Student: The target is large ribosomal subunit protein uL23, from the Bacteroidota/Chlorobiota group.

Target sequence: MKTILKKPVITEKATAMNENGVYVFIVDKKATKAEIKTAVEKMYEDQGAKVAKVRTAIIFGKPKFRYLKTAITKGHTSTYKKAFVQLVEGSTIDIFDTEEA

Starting antibody, numbered sequentially along each chain: VH: EVQLQESGPSLVKPSQTLSLTCSVTGDSITSGTWSWIRKFPGNKLEYMGYIAYSGLTLYHPSLKSRISITRDTSKNQYYLQLNSVTTEDTATYYCARHPMDYWGQGTSVTVSS VL: DIVLTQSPATLSVTPGDSVSLSCRASQSLQRMLHWYQQKSHESPRLLIKYITNLMSGIPSRFSGSGSGTDFTLSINSVETEDFGMYFCQQTQNGLRTFGGGTKLEIK

Backbone model:
């Protein structure tokens, strides 16, 4: 089974959005909004999750530098996709209580 | 199998800081959310707070000024500090992982002169 | 905050009796209401998740029901190993809370 949802984003900013029914996930970079909706509703089926809409954003890698005796090496942080999942009014999920599929 | 074990002092004097350790085996504390819960004499349970894999913490409002939950990922341990304790903090303290089907054995703490 | 009120505080019964334990929420809950059992000298044990979902290994004499603000844990034909504390818990918001508990004791 393809893993569409990688992990919930649990930061101060992201958890503040939960108050408005928006839940943030790291998802597969190739995942479509439809696939993300289906995956969220399946993962939280026992909680009665219903998704109204999904918004996505690609977070591009940023430069970073390392200092070596002979060179400065340059790389990038990983590129990843965030999903902002808006649940239907009255629907909530507990992102900390995940059932094994 | 995930296992959690609480450790720390069983007796603390009023006004001191209670410090407890939860040692975790069978899973990494960087993959999940880790909680402290206590049970008072009289059998009431209180959810004290958590530390998530990101390091984000959430605390019960009544404890927010006194509580700190921290971790050491290299030791696979997380910690409770409760400042300025009183006899009302006498309880059995549990650590637990989400989902809430993984609990430690509990450690009894008495706050007394 | 969501407050959970359990009643009765203590329930004295004879083995073989059937009982119902009440949990009332100060706000309407979706499915985020769970039941725990705690026997003497043991850690809490999750019995039922999401109002009705019996956890693996829990006897079928336990069941849960309810919606909105009113929830019930039922035990058909109480057995001697069932005596102890029972707690409801809500997980609907970021702060989890427990009810005050019901002590199930032998009459």
């Amino acid at each position: 089974m393809k893993t569409i949802l990688k992990k919930p984003v649990i930061t101060e900013k992201a958890t503040a959005m939960n108050e408005n029914g928006v839940y943030v996930f790291i998802v597969d970079k190739k995942a479509t909004k439809a696939e993300i909706k289906t995956a969220v509703e399946k993962m939280y089926e026992d909680q009665g999750a219903k998704v109204a809409k999904v918004r996505t954003a690609i977070i591009f890698g940023k430069p970073k530098f390392r200092y070596l005796k002979t060179a400065i090496t340059k790389g990038h942080t990983s590129t990843y996709k965030k999903a902002f999942v808006q649940l239907v009014e009255g629907s909530t999920i507990d992102i900390f209580d995940t059932e094994e599929a | 199998e995930v296992q959690l074990q609480e450790s720390g002092p069983s007796l603390v004097k009023p006004s001191q800081t209670l410090s407890l350790t939860c040692s975790v085996t069978g899973d990494s504390i960087t993959s999940g959310t880790w909680s402290w819960i206590r049970k008072f004499p009289g059998n009431k349970l209180e959810y004290m707070g958590y530390i998530a894999y990101s390091g984000l913490t959430l605390y019960h409002p009544s404890l927010k000024s006194r509580i700190s939950i921290t971790r050491d990922t290299s030791k696979n341990q997380y910690y409770l500090q409760l400042n300025s304790v009183t006899t009302e903090d006498t309880a059995t303290y549990y650590c637990a992982r989400h989902p809430m089907d993984y609990w430690g054995q509990g450690t009894s703490v008495t706050v007394s002169s | 905050d969501i407050v959970l009120t359990q009643s009765p505080a203590t329930l004295s019964v004879t083995p073989g009796d059937s009982v119902s334990l009440s949990c009332r929420a100060s706000q309407s809950l979706q499915r985020m209401l769970h039941w725990y059992q705690q026997k003497s000298h043991e850690s809490p044990r999750l019995l039922i998740k999401y109002i009705t979902n019996l956890m693996s290994g829990i006897p079928s004499r336990f069941s849960g029901s309810g919606s909105g603000t009113d929830f019930t844990l039922s035990i058909n034909s109480v057995e001697t190993e069932d005596f102890g504390m029972y707690f409801c818990q809500q997980t609907q918001n970021g702060l989890r809370t427990f009810g005050g508990g019901t002590k199930l004791e032998i009459k």

Tutor: Every structure and outcome here is a computed prediction, with nothing measured in an assay.

Student: What happens with light-chain Y to L at position 50?

Tutor: This CDR-L2 tyrosine rests against target D46 and Q47 and hydrogen-bonds to Q47 and D97. The variant is a poorer predicted binder, so the start remains the running best. No reliable complex emerges, plausibly because leucine lacks both the ring and the hydroxyl.

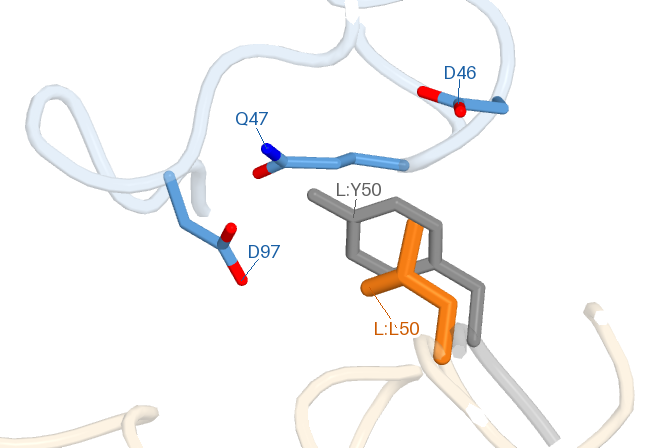
Light-chain Y to L at position 50 near target D46, Q47 and D97, with the old side chain gray, the new one orange and target residues blue. These views use one predicted model apiece and draw its polar contacts as dashes; the text follows the consensus of the predictions, so the two can differ.

Student: What about heavy-chain L to K at position 56, with light-chain Y to N at position 50 and Q to N at position 92?

Tutor: Heavy-chain L56, in CDR-H2, covers target I10, T11 and E12. Light-chain Y50 has the contacts just described, and Q92 grazes target T92. The trio comes out behind in the prediction and is dropped. Its placement is uncertain, and no single swap can be blamed.

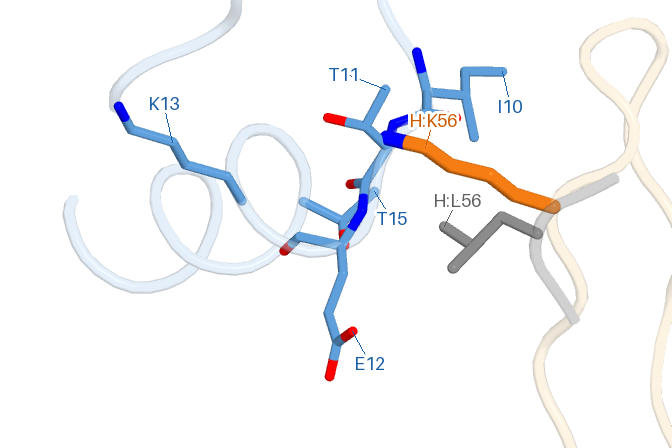
Heavy-chain L to K at position 56, overlaid on the earlier pose, near target I10, T11 and E12.

Student: And light-chain Q to N at position 30?

Tutor: This CDR-L1 glutamine touches target S91 and hydrogen-bonds to T92 and the Q47 backbone. Predicted binding is about level, so Q30 stays. The shorter asparagine only brushes target Q47 and G90 through T92, suggesting those bonds contribute little.

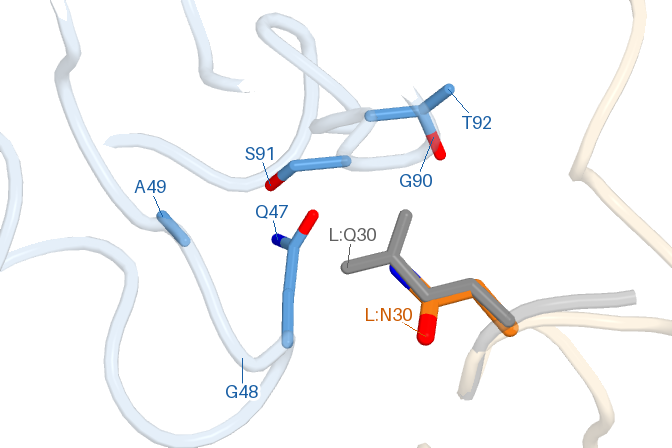
Light-chain Q to N at position 30 near target Q47, G90, S91 and T92.

Student: Suppose heavy-chain Y to L at position 53 joins light-chain Q to F at position 30 and Y to W at position 50?

Tutor: Heavy-chain Y53 lies against target K7 and I10 and bonds to the P8 backbone, while light-chain Q30 and Y50 both bond to target Q47. The combination is predicted to diminish binding and is set aside. No dependable pose results, and the individual effects cannot be separated.

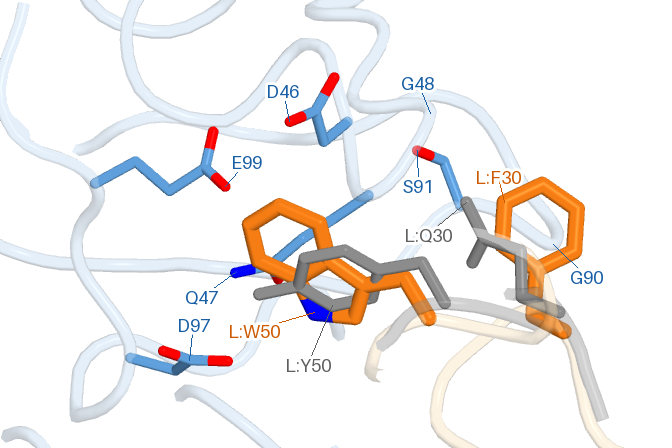
Light-chain Y to W at position 50 and Q to F at position 30, overlaid on the earlier pose, near target D46, Q47, S91 and D97.

Student: How does heavy-chain T to I at position 33 fare?

Tutor: The threonine, in CDR-H1, sits against target F96. This variant is a better predicted binder and becomes the running best. Isoleucine keeps that contact, although light-chain R96 loses its own with F96. Trading a hydroxyl for more hydrocarbon probably suits the nonpolar ring.

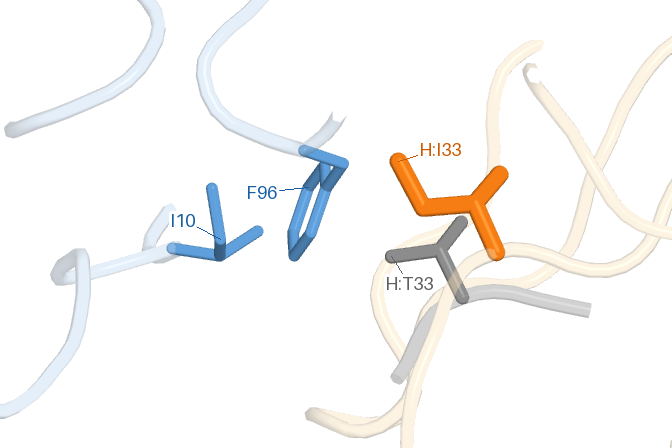
Heavy-chain T to I at position 33 near target I10 and F96.

Student: What about light-chain Y to W at position 50 alone?

Tutor: In the running best, the tyrosine lies against target D46, Q47 and D97, bonding to the latter two. Tryptophan comes out behind in the prediction and is not kept. The binding mode is unresolved, but the larger ring may fit badly or misplace its hydrogen-bond donor.

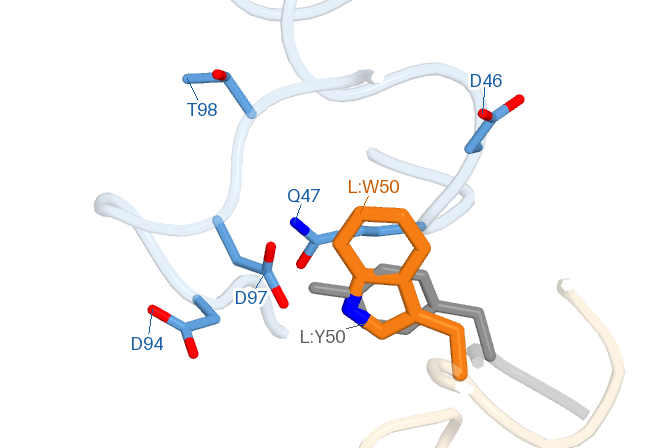
Light-chain Y to W at position 50 near target D46, Q47 and D97.

Student: And light-chain R to G at position 31?

Tutor: This CDR-L1 arginine bonds to the backbone of target D46 and leans on Q47. The variant is a far poorer predicted binder, so R31 stays. No trustworthy pose is found. Glycine removes a positive side chain beside an acidic residue and may also loosen the loop.

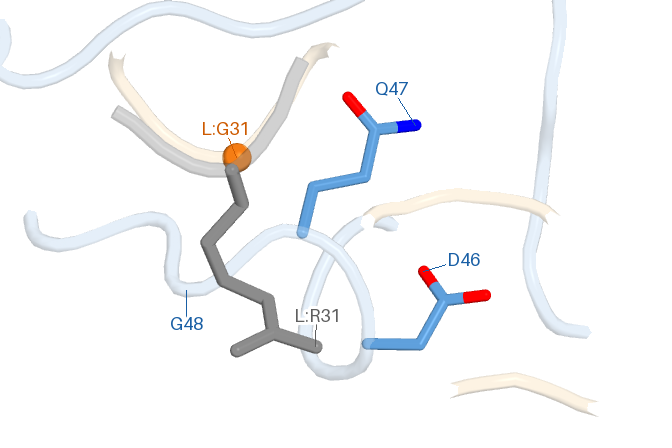
Light-chain R to G at position 31, overlaid on the earlier pose, near target D46, Q47 and G48.

Student: What does light-chain Q to S at position 30 do?

Tutor: The glutamine now touches target G90 and bonds to its backbone. The prediction hardly moves, and the running best stands. Serine bonds to target T92 instead, so the partner here seems to matter little.

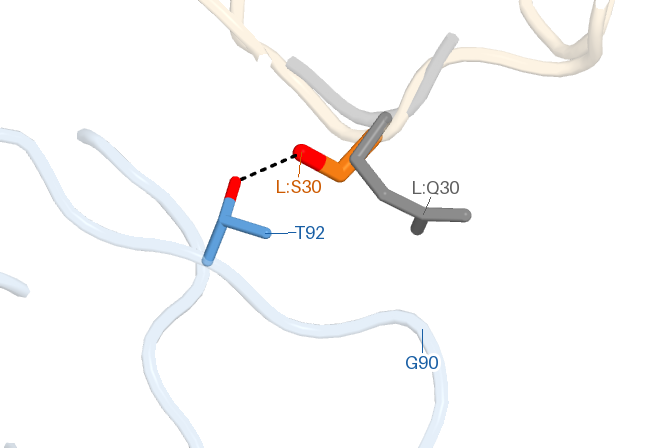
Light-chain Q to S at position 30 near target G90 and T92.

Student: How about light-chain Y to F at position 50?

Tutor: The tyrosine still contacts target D46 and bonds to Q47 and D97. This swap is predicted to diminish binding and is discarded. The pose is uncertain, but only the hydroxyl has gone, so its hydrogen bonds probably matter. That fits leucine and tryptophan too.

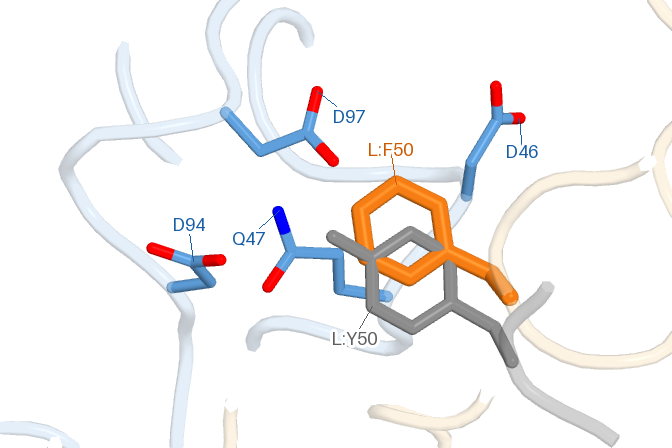
Light-chain Y to F at position 50 near target D46, Q47 and D97.

Student: What of heavy-chain A to F at position 52 and S to G at position 54, with light-chain R to K at position 31?

Tutor: Both heavy-chain residues now just skim target I10, while light-chain R31 engages target D46 and Q47. The result is a poorer predicted binder and is not carried forward. With no clear pose, crowding by phenylalanine, flexibility from glycine and lysine's shorter reach all remain possible causes.

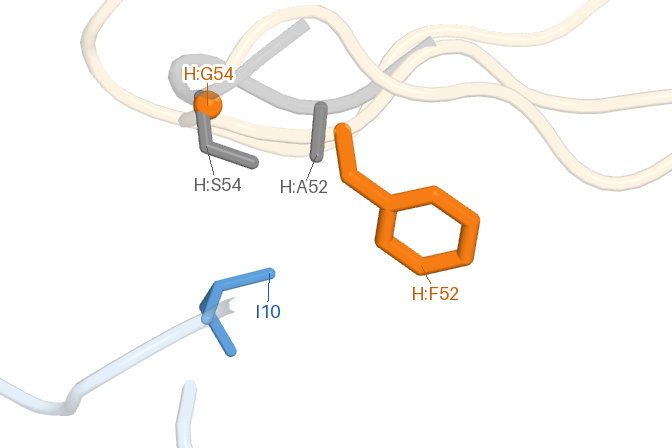
Heavy-chain A to F at position 52 and S to G at position 54, overlaid on the earlier pose, near target I10.

Student: And heavy-chain L to F at position 56, with light-chain M to L at position 32 and N to D at position 93?

Tutor: Heavy-chain L56 covers target I10 through E12. Light-chain M32 touches target Q47 and I93, while N93 has no lasting contact. Together the swaps are predicted to boost binding, and all enter the running best.

Heavy-chain F56 additionally reaches target T15, light-chain L32 adds target D94, and light-chain D93 stays unengaged. Light-chain T91 gains a hydrogen bond to target D94, and light-chain R96 again meets target F96. Fuller packing may explain the gain, but no swap can take sole credit.

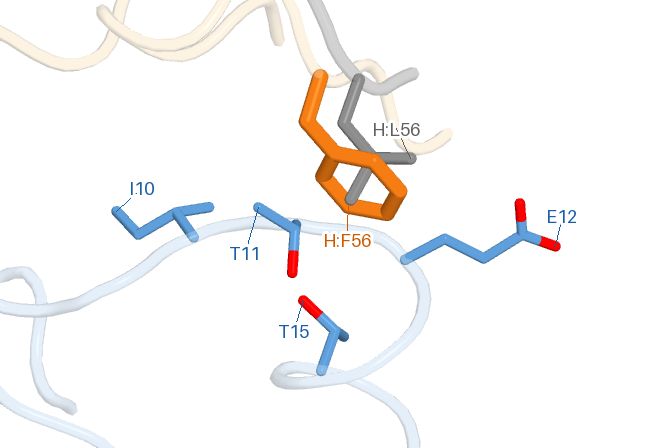
Heavy-chain L to F at position 56 near target I10, T11, E12 and T15.

Student: What about heavy-chain Y to K at position 50, with light-chain L to V at position 32 and T to V at position 91?

Tutor: Heavy-chain Y50 rests on target F96. Light-chain L32 contacts target Q47, I93 and D94, and T91 bonds to D94. This set comes out far behind in the prediction and is abandoned. The complex cannot be placed reliably. Losing a ring, some reach and a hydroxyl could each contribute.

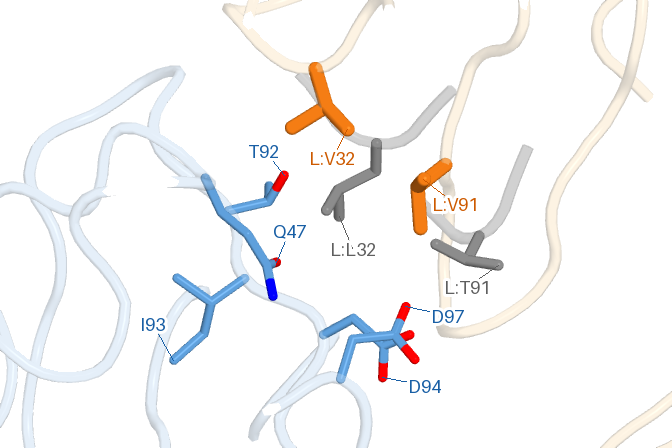
Light-chain L to V at position 32 and T to V at position 91 near target Q47, I93 and D94.

Student: And heavy-chain F to V at position 56?

Tutor: The ring spans target I10, T11, E12 and T15. Valine gives a poorer predicted binder, so F56 stays. It reaches only I10 and T11, suggesting that coverage matters here. Heavy-chain S54 gains contact with target I10 and H98 bonds to target D94, but light-chain T91 and R96 lose their respective contacts with target D94 and F96.

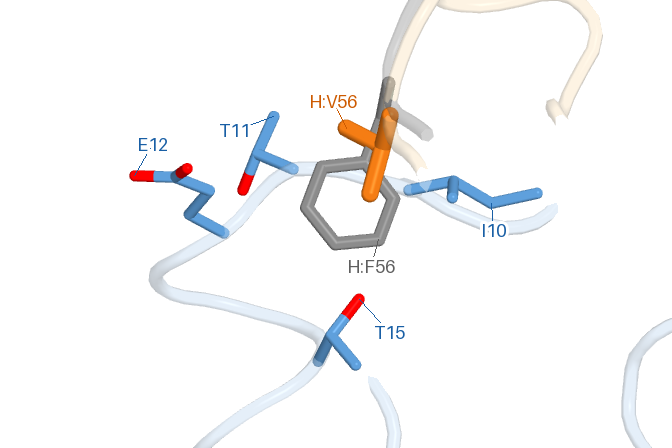
Heavy-chain F to V at position 56 near target I10, T11, E12 and T15.

Student: How does light-chain Q to Y at position 30 do?

Tutor: The glutamine now bonds to the backbone of target G48. The two come out roughly even in the prediction, so Q30 remains. Tyrosine keeps that bond and lies against G48, G90 and S91. However, light-chain R31 and N53 lose bonds to target D46, and light-chain T91 to target D94, so gains and losses may cancel.

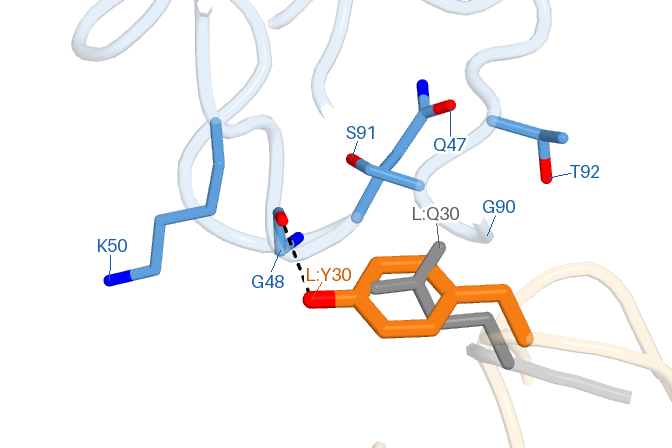
Light-chain Q to Y at position 30 near target G48, G90 and S91.

Student: What about heavy-chain L to S at position 58?

Tutor: This CDR-H2 leucine only grazes target T15. The variant is a far better predicted binder and becomes the running best. Serine makes no persistent target contact, so the contacts do not explain the gain. It might give nearby heavy-chain F56 more room, but that is conjecture.

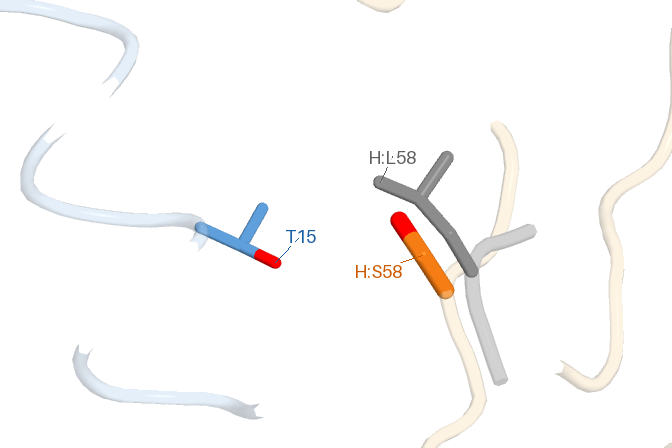
Heavy-chain L to S at position 58 near target T15.

Student: Which design is best overall?

Tutor: That one, which carries heavy-chain I33, F56 and S58 and light-chain L32 and D93. It is a far better predicted binder than the start, with a confidently modelled interface.

Final sequence: VH: EVQLQESGPSLVKPSQTLSLTCSVTGDSITSGIWSWIRKFPGNKLEYMGYIAYSGFTSYHPSLKSRISITRDTSKNQYYLQLNSVTTEDTATYYCARHPMDYWGQGTSVTVSS VL: DIVLTQSPATLSVTPGDSVSLSCRASQSLQRLLHWYQQKSHESPRLLIKYITNLMSGIPSRFSGSGSGTDFTLSINSVETEDFGMYFCQQTQDGLRTFGGGTKLEIK

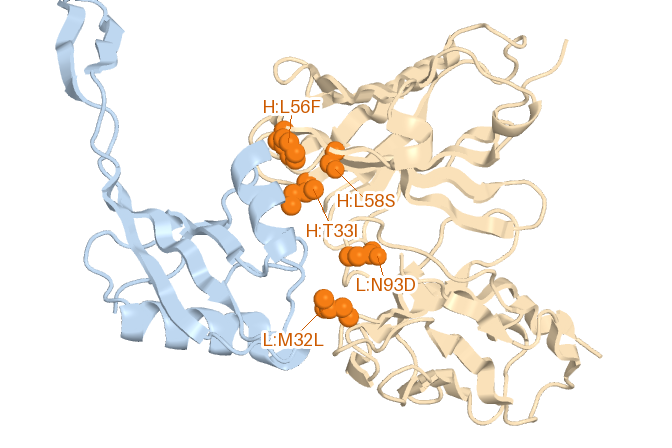
The whole final complex, with the target pale blue, the binder pale orange and side chains that differ from the start as orange spheres.

Student: So what does this target want from a binder?

Tutor: The predictions favor nonpolar cover for target I10 and F96, with isoleucine at heavy-chain 33 and a large side chain at 56 reaching toward target T15. They also favor serine over leucine at heavy-chain 58. Heavy-chain Y50 meets target F96 and Y53 meets K7, P8 and I10, though neither was changed alone.

Around target D46, Q47, D94 and D97, they favor hydrogen-bond donors and positive charge, most clearly light-chain Y50 and R31. Light-chain L32 and T91 also engage this patch, while K49 and R96 form modelled salt bridges to target D97 and D94, respectively. Light-chain 30 tolerates asparagine, serine or tyrosine without predicted gain.

The predictions argue against replacing light-chain Y50, even with another aromatic residue, stripping light-chain R31 to glycine, or shrinking heavy-chain 56 to valine.